# Side-chain changes in a minibinder against a SpoIIAA-like protein

The target is the SpoIIAA-like protein from Dielma fastidiosa.

Target sequence: MYLIDLVCFDDLSVKQCRIETEEAKDEFLVHCLFDERAVIGIGDSMFTAFQKLMDQLYSMHYGMNCQGAKQNAMQSAMAYASDKIYLLTLGQQAMKKDLVSMFEPVELTMYCRSDEQLEYAQQWLASL

Starting binder sequence: MIAERLLEKLKEKGVPDLRSFYSMWVRFFREQKRRRRAAGLEDDEDAKAETAAEGRAFLADFFGGEDNADIVEYAARFLGPP

The two are predicted to dock like this:
Amino acid sequence: MYLIDLVCFDDLSVKQCRIETEEAKDEFLVHCLFDERAVIGIGDSMFTAFQKLMDQLYSMHYGMNCQGAKQNAMQSAMAYASDKIYLLTLGQQAMKKDLVSMFEPVELTMYCRSDEQLEYAQQWLASL
Amino acid sequence: MIAERLLEKLKEKGVPDLRSFYSMWVRFFREQKRRRRAAGLEDDEDAKAETAAEGRAFLADFFGGEDNADIVEYAARFLGPP
């Protein structure tokens, strides 16, 4: 269980949500609980499930204030079941020092969708 | 550019984009974890360490041929360090 802030794009108001994760068969579920409602991301890796949740919240005009919501976040496929992701730096290989929990709280000033994270990872690969 | 060659090779192998490539990798590592669990080695550090080598071997086989060694190394960076 993790606690993170959601920021509403419309008025910049902040509310806290509770994050709960679950692995069921061959998929992961990331639950975001706030205002007596639940938004759920489902995916074949923990990060993919997180990304599905993030995209849904984005469409509801909410940004997630956590490390996994950064544009440069990427999870190694070897670590598919963990909460760990890399924060990519263009021109540099991913290193263990770049590893953080996707659910670790952090204040963000810009929010993105999962396709922008994929584009950043492609730019990262091209920079190496 | 090597990034463009990677994407071309993926399409030749029936993998249309990097997201599909990532999902293929997740499926591979999930199967390896399932095998370790069935063998009673889920917590065995040596078996877990071998997974990175298995991933690199899979890449070498998937892309085939010694002419693609640079693409294999390039794609392995996408997986991150072991």

All structures and outcomes described here are computed predictions, and none has been tested in the laboratory.

## Helix 2 and the target's loops

Step 1 makes two changes in binder helix 2, S23->Y and V26->F. In the starting design, S23 donates a hydrogen bond to target D44, and V26 sits against target D44, A77 and Y80. The predicted effect is negative, and the starting design remains the best design so far. The variant has no reliable placement on the target. Aromatic rings may be too large for these sites, although the loss cannot be assigned to either change.

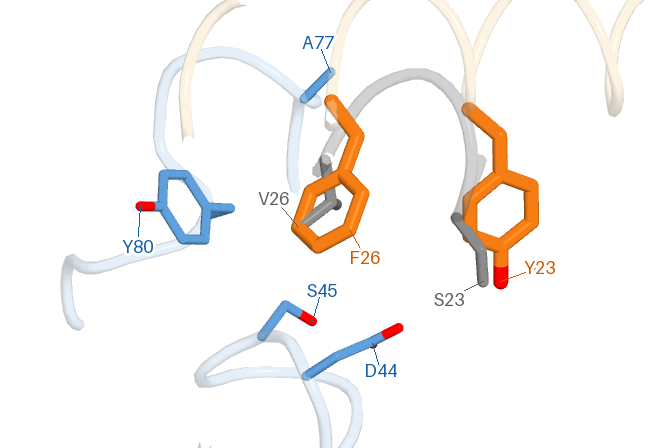
Binder changes S23->Y and V26->F, with old side chains in gray, new ones in orange, and target D44, S45, A77 and Y80 in blue. Here and below, any dashes link polar atoms that lie close in one sampled model; only those that persist from model to model count as bonds in the text.

Step 2 pairs F29->I in helix 2 with F78->I in helix 4. Binder F29 lies against target A77, M78 and Y80, while binder F78 touches target L125. The modelled interaction gets weaker, and neither change is kept. The complex is too uncertain for new contacts to be read. Isoleucine is hydrophobic but lacks a broad, flat ring, which may matter at one or both positions.

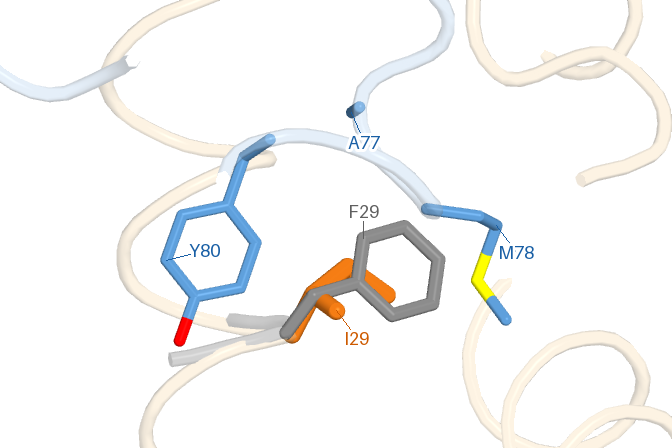
Binder F29->I beside target A77, M78 and Y80.

Step 3 makes the single change F29->M, putting a flexible chain in place of the ring that meets target A77, M78 and Y80. The result is a large predicted loss, with no well-defined binding arrangement, so F29 stays. Methionine is nonpolar and fairly close in size to phenylalanine, which suggests that this loop needs the shape and rigidity of a ring as well as a hydrophobic surface.

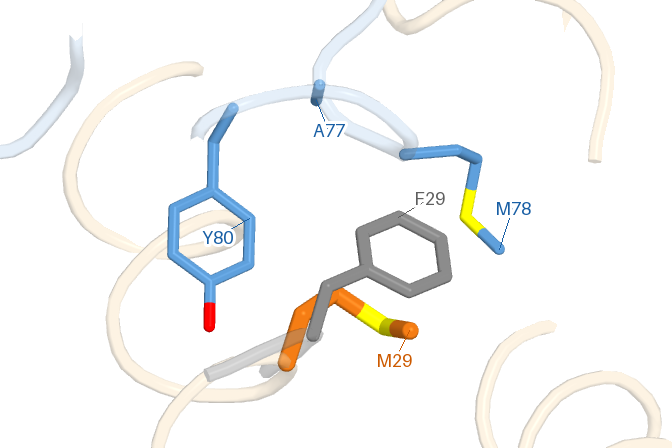
Binder F29->M with target A77, M78 and Y80.

## Helix 4 and the tail

Step 4 introduces R77->Q in binder helix 4, where the arginine rests on target L128. Predicted binding is essentially unchanged, and the change is not carried forward. The glutamine touches target W124, L125 and L128. Elsewhere, binder Y22 gains packing and a hydrogen bond with target S45, and the backbones of binder F78 and target A77 form a hydrogen bond. The positive charge appears dispensable beside these nonpolar residues, and the added contacts bring no clear benefit.

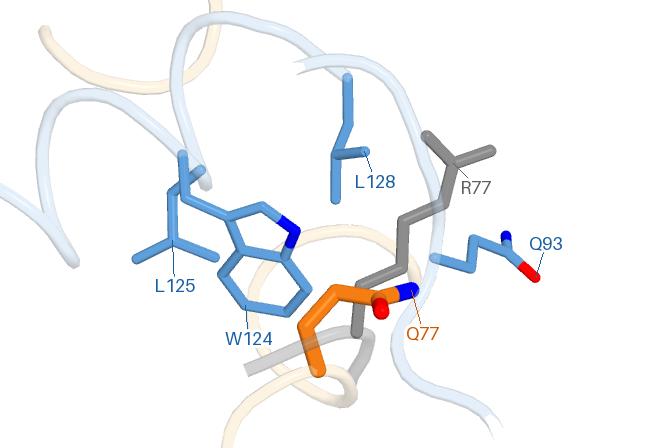
Binder R77->Q among target Q93, W124, L125 and L128.

In step 5, G80->A adds a methyl group in the binder's tail, where glycine only grazes target M78 and Y86. The predicted effect is neutral, so the starting design stands. The alanine leans on target M78, and binder L79 trades its backbone hydrogen bond to target S76 for one to the M78 backbone. Binder L18 also reaches target L118, and binder P81 reaches target S76. The tail seems to settle into a different but equivalent fit.

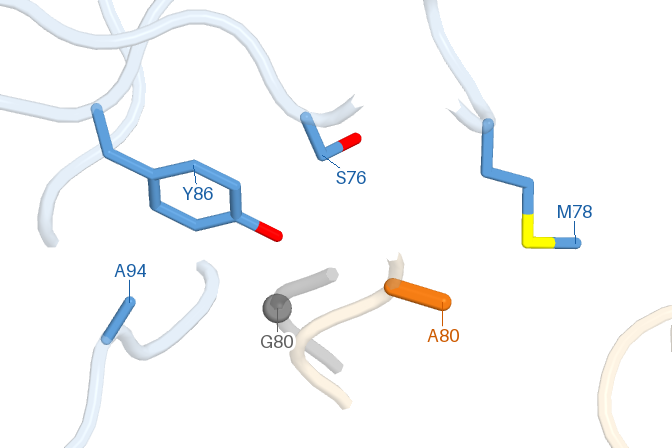
Binder G80->A near target S76, M78, Y86 and A94.

Step 6, F78->S, replaces the binder ring that contacts target L125 with a small polar group. The modelled interaction is about as strong as before, and the change is set aside. The serine makes only marginal contact with target M74, W124 and L125, while binder Y22 gains a hydrogen bond to target S45 and binder T51 meets target M78. This ring appears to contribute little, which points to position 29 as the likelier source of the loss in step 2.

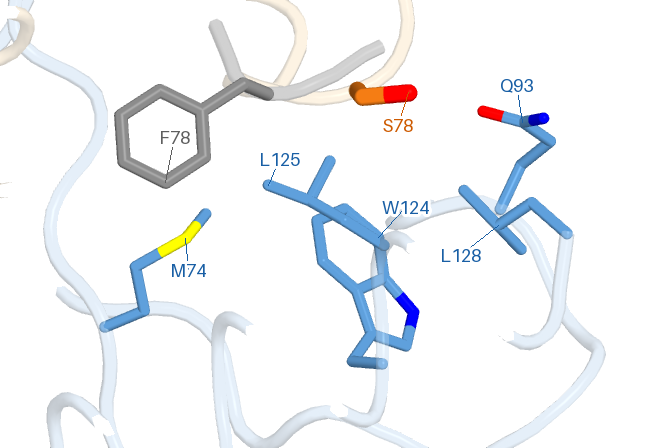
Binder F78->S with target M74, Q93, W124, L125 and L128.

## Around the target loop from Q75 to Y80

Step 7 applies V26->Y to the binder valine that sits among target D44, A77 and Y80. This is predicted to diminish binding greatly, and the valine is retained. No dependable bound structure emerges. A likely reason is that the site has room only for a compact side chain, so that a ring holds helix 2 away from the target. That reading also fits step 1.

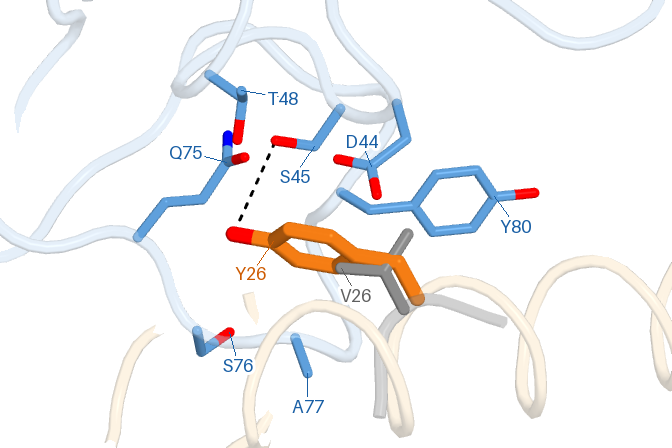
Binder V26->Y with target D44, S45, T48, Q75, S76, A77 and Y80.

Step 8, F29->Y, adds a hydroxyl to the binder ring lying on target A77, M78 and Y80. There is neither a predicted gain nor a loss, and phenylalanine stays. The tyrosine keeps contact with target A77 and M78 but not Y80. Binder T51 now touches target M78, and the backbone of binder P81 hydrogen-bonds to target Y86, while the bond from binder L79 to target S76 disappears. Set against methionine, this result suggests that the aromatic ring is the important feature.

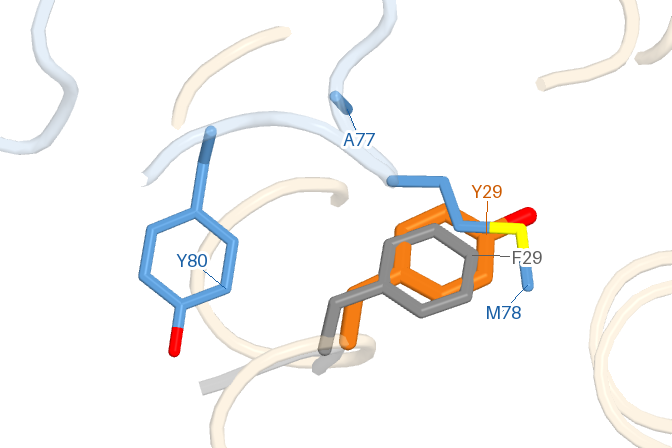
Binder F29->Y against target A77, M78 and Y80.

Step 9 makes the change Y22->Q in helix 2. The binder tyrosine hydrogen-bonds to the backbone of target Q75 and presses on target A77. The modelled interaction gets weaker, so Y22 is kept. The position of the variant on the target is uncertain. Glutamine can form hydrogen bonds, but it probably cannot match a rigid ring that both covers nonpolar surface and holds a hydroxyl within reach of the backbone.

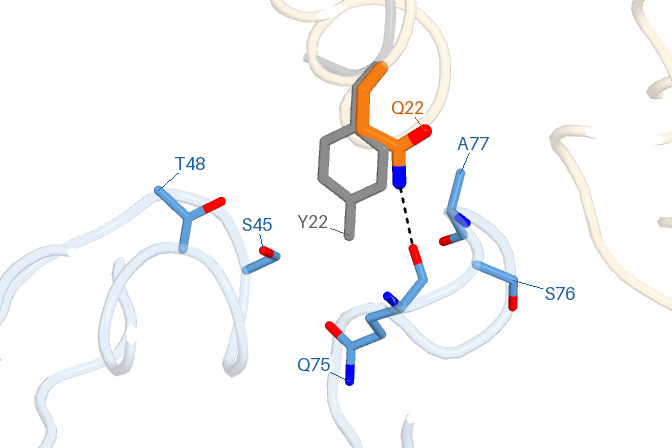
Binder Y22->Q near target S45, T48, Q75, S76 and A77.

Step 10 combines Y74->M and L79->S in helix 4. Binder Y74 touches target L125 and hydrogen-bonds to the backbone of target L125 and A126, while binder L79 uses its own backbone to bond with target S76. Predicted binding stays level, and neither change is adopted. The methionine still contacts target L125, and the serine forms a main-chain hydrogen bond with target A77. Unless the changes offset each other, the hydrogen bonds of Y74 seem to add little.

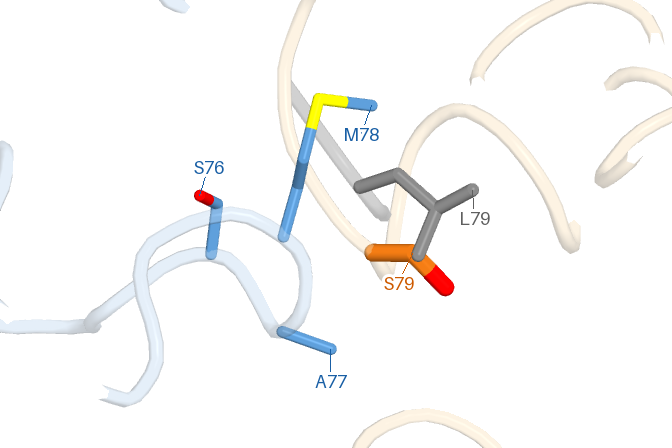
Binder L79->S alongside target S76, A77 and M78.

Step 11 brings together Y22->E and V26->M. These replace the binder tyrosine that engages target Q75 and A77 and the valine next to target D44, A77 and Y80. The predicted effect is strongly negative, and both are dropped. The binder finds no clear docking position. Glutamate removes the ring and places a negative charge in the region of target D44, and methionine may crowd the valine's site, but their contributions cannot be separated.

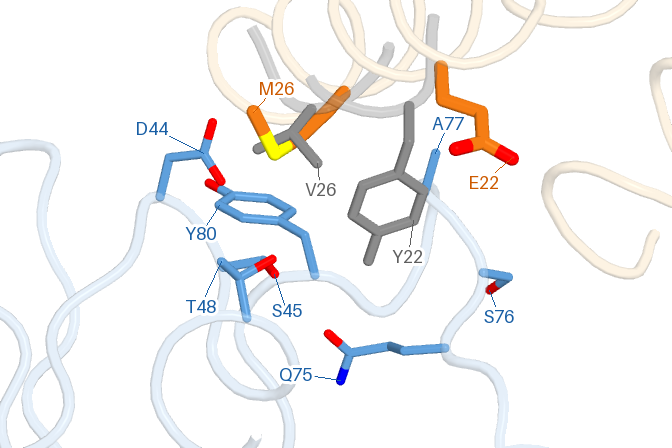
Binder Y22->E and V26->M with target D44, S45, T48, Q75, S76, A77 and Y80.

In step 12, R30->W replaces a helix 2 arginine that contacts target D26 and Y80 and hydrogen-bonds to the backbone of target D44. The modelled interaction holds steady, and the arginine remains. Tryptophan preserves those contacts and extends over target E23, E27 and F28. Binder K33 gains a salt bridge with target E23, and binder Y22 gains packing and a hydrogen bond at target S45. The site seems open enough for either large side chain, and a wider footprint does not by itself improve the prediction.

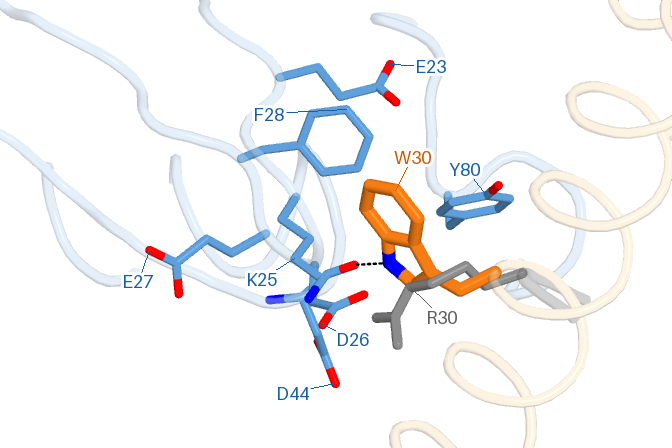
Binder R30->W among target E23, K25, D26, E27, F28, D44 and Y80.

Step 13 places L79->H at the end of binder helix 4, where the leucine backbone hydrogen-bonds to target S76. The predicted effect is negligible, leaving the starting design as the best design so far. Histidine only brushes target S76 and M78. Binder Y22 again packs and hydrogen-bonds at target S45, and binder T51 contacts target M78. Together with step 10, this suggests that the side chain at position 79 matters little.

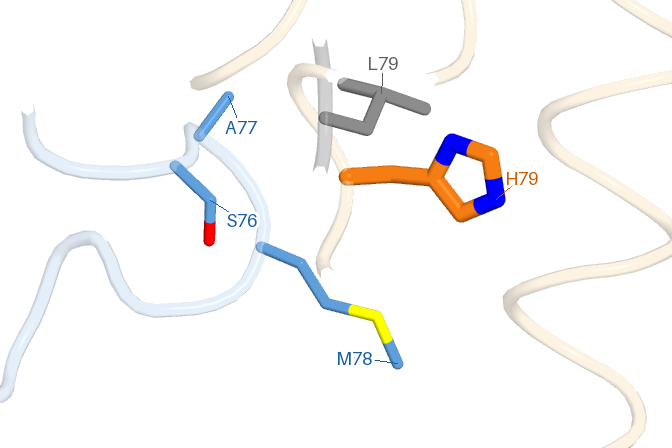
Binder L79->H next to target S76, A77 and M78.

Step 14 joins T51->A in helix 3 with G80->I in the tail. Binder T51 has no consistent target contact, and binder G80 lies at the fringe of target M78 and Y86. The pair is predicted to boost binding, and this variant becomes the best design so far. Both new residues only skim target M78, with the isoleucine also close to target S76.

The firmer new contacts arise elsewhere: binder Y22, R77 and L79 meet target S76, Q93 and A77, respectively, while L79 loses its backbone bond to target S76. The benefit may come from a small shift in how the binder sits, and neither change can be credited alone.

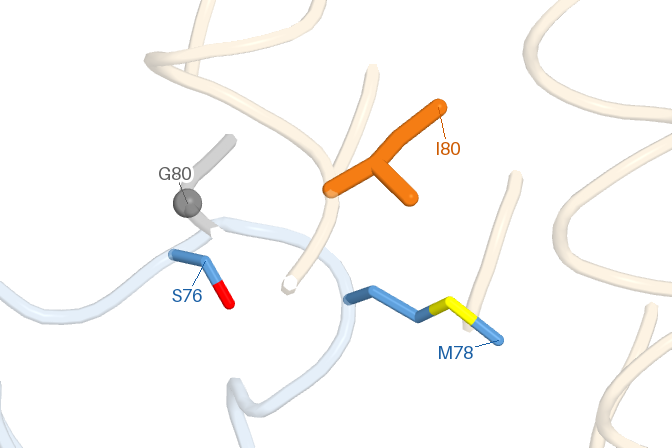
Binder G80->I near target S76 and M78, with the old binder superimposed on the new pose.

Step 15 adds F29->V to the design carrying A51 and I80, shortening the side chain that covers target A77, M78 and Y80. The modelled interaction gets much weaker, and the change is discarded. No trustworthy complex is obtained. Valine is probably too small to span this patch, in keeping with the predicted loss in every variant that lacks a ring at position 29.

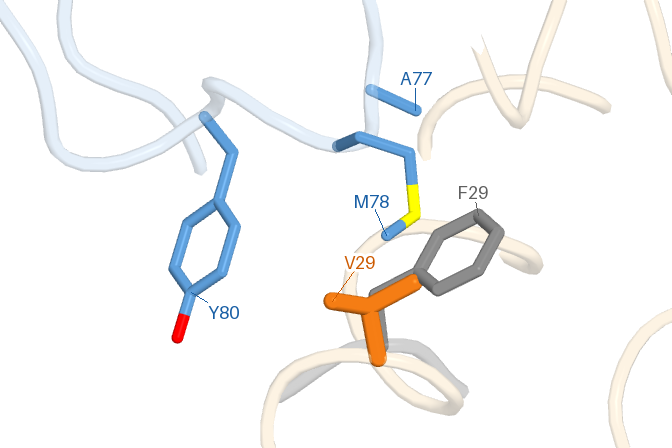
Binder F29->V facing target A77, M78 and Y80.

## The target helix around L125 and the strand at Y86

Step 16 makes the change Y74->T in binder helix 4. In the best design so far, the tyrosine rests on target L125 without the hydrogen bonds it had at the start. The outcome is a predicted gain, and T74 is carried forward with A51 and I80. Threonine also touches target L125, so the contacts do not explain the improvement. A compact residue may simply fit more easily against this helix.

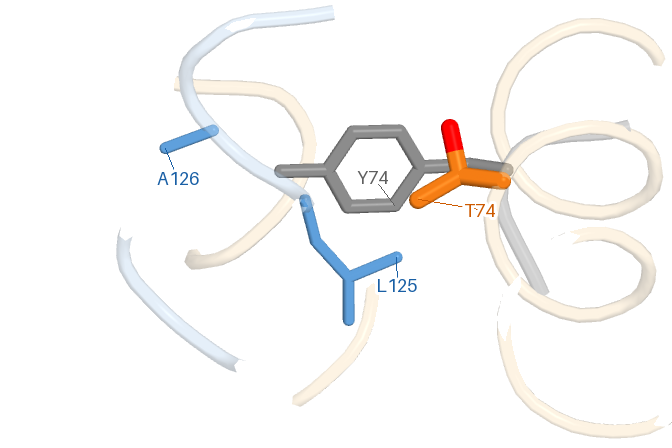
Binder Y74->T beside target L125 and A126.

Step 17, P81->L, alters a proline in the binder's tail that now lies against target S76 and M78. The change is predicted to diminish binding, and proline is retained. Leucine contacts target S76 and Y86 and makes a backbone hydrogen bond to S76, but it leaves target M78, and binder P82 loses its contact with target Y86. The rigid proline may hold the tail in a shape that suits this surface.

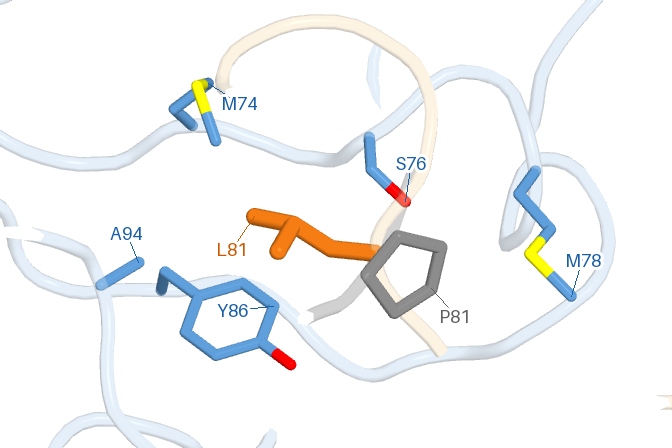
Binder P81->L with target M74, S76, M78, Y86 and A94.

Step 18 introduces A3->V in binder helix 1, where alanine touches target A126. The modelled interaction gets stronger, and the change is kept. Valine reaches target Q122 and L125 as well as A126. Binder Y22 gains contact with target S45, and binder R77 exchanges its contact with target Q93 for one with W124. The extra methyl groups probably fill space along the target helix that alanine leaves open.

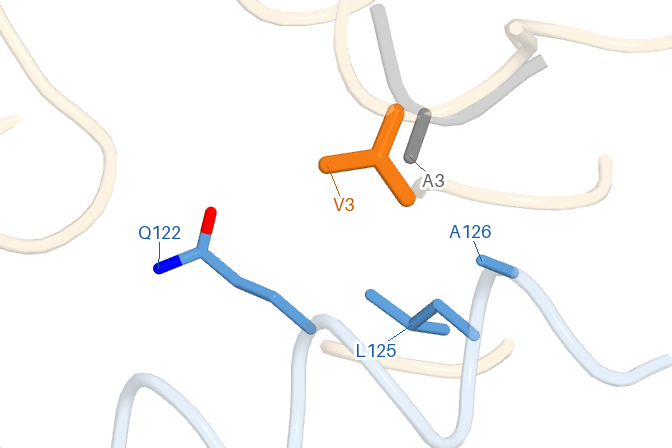
Binder A3->V against target Q122, L125 and A126.

## The whole interface

The best design overall carries A3->V, T51->A, Y74->T and G80->I. It shows a large predicted gain over the starting design, and its interface is modelled with confidence.

Final binder sequence: MIVERLLEKLKEKGVPDLRSFYSMWVRFFREQKRRRRAAGLEDDEDAKAEAAAEGRAFLADFFGGEDNADIVETAARFLIPP

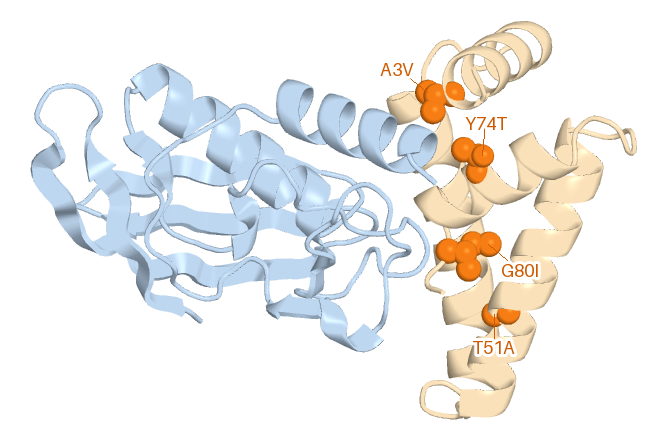
The final complex, with the target in pale blue, the binder in pale orange and side chains that differ from the start as orange spheres.

The predictions favor a binder whose helix 2 fits closely against the target loops at D44 to S45 and Q75 to Y80. That fit calls for tyrosine at binder position 22, where it both packs and hydrogen-bonds, a compact valine at 26, and an aromatic ring at 29, either phenylalanine or tyrosine. Around this core, binder R19 and R30 form salt bridges with target D115 and D26, and binder S23 hydrogen-bonds to target D44. The need for these polar contacts is less certain, and tryptophan serves about as well at 30.

Against the target helix around L125, the predictions favor modest, branched side chains, with valine at binder position 3 and threonine at 74. Near target M78, they favor binder A51 and I80 as a pair, along with proline at 81. Binder positions 77 to 79 tolerate the polar replacements tried. The changes to avoid, each tied to weaker predicted binding, are removing the ring at 22 or 29, adding bulk at 26, and replacing the proline at 81 with leucine.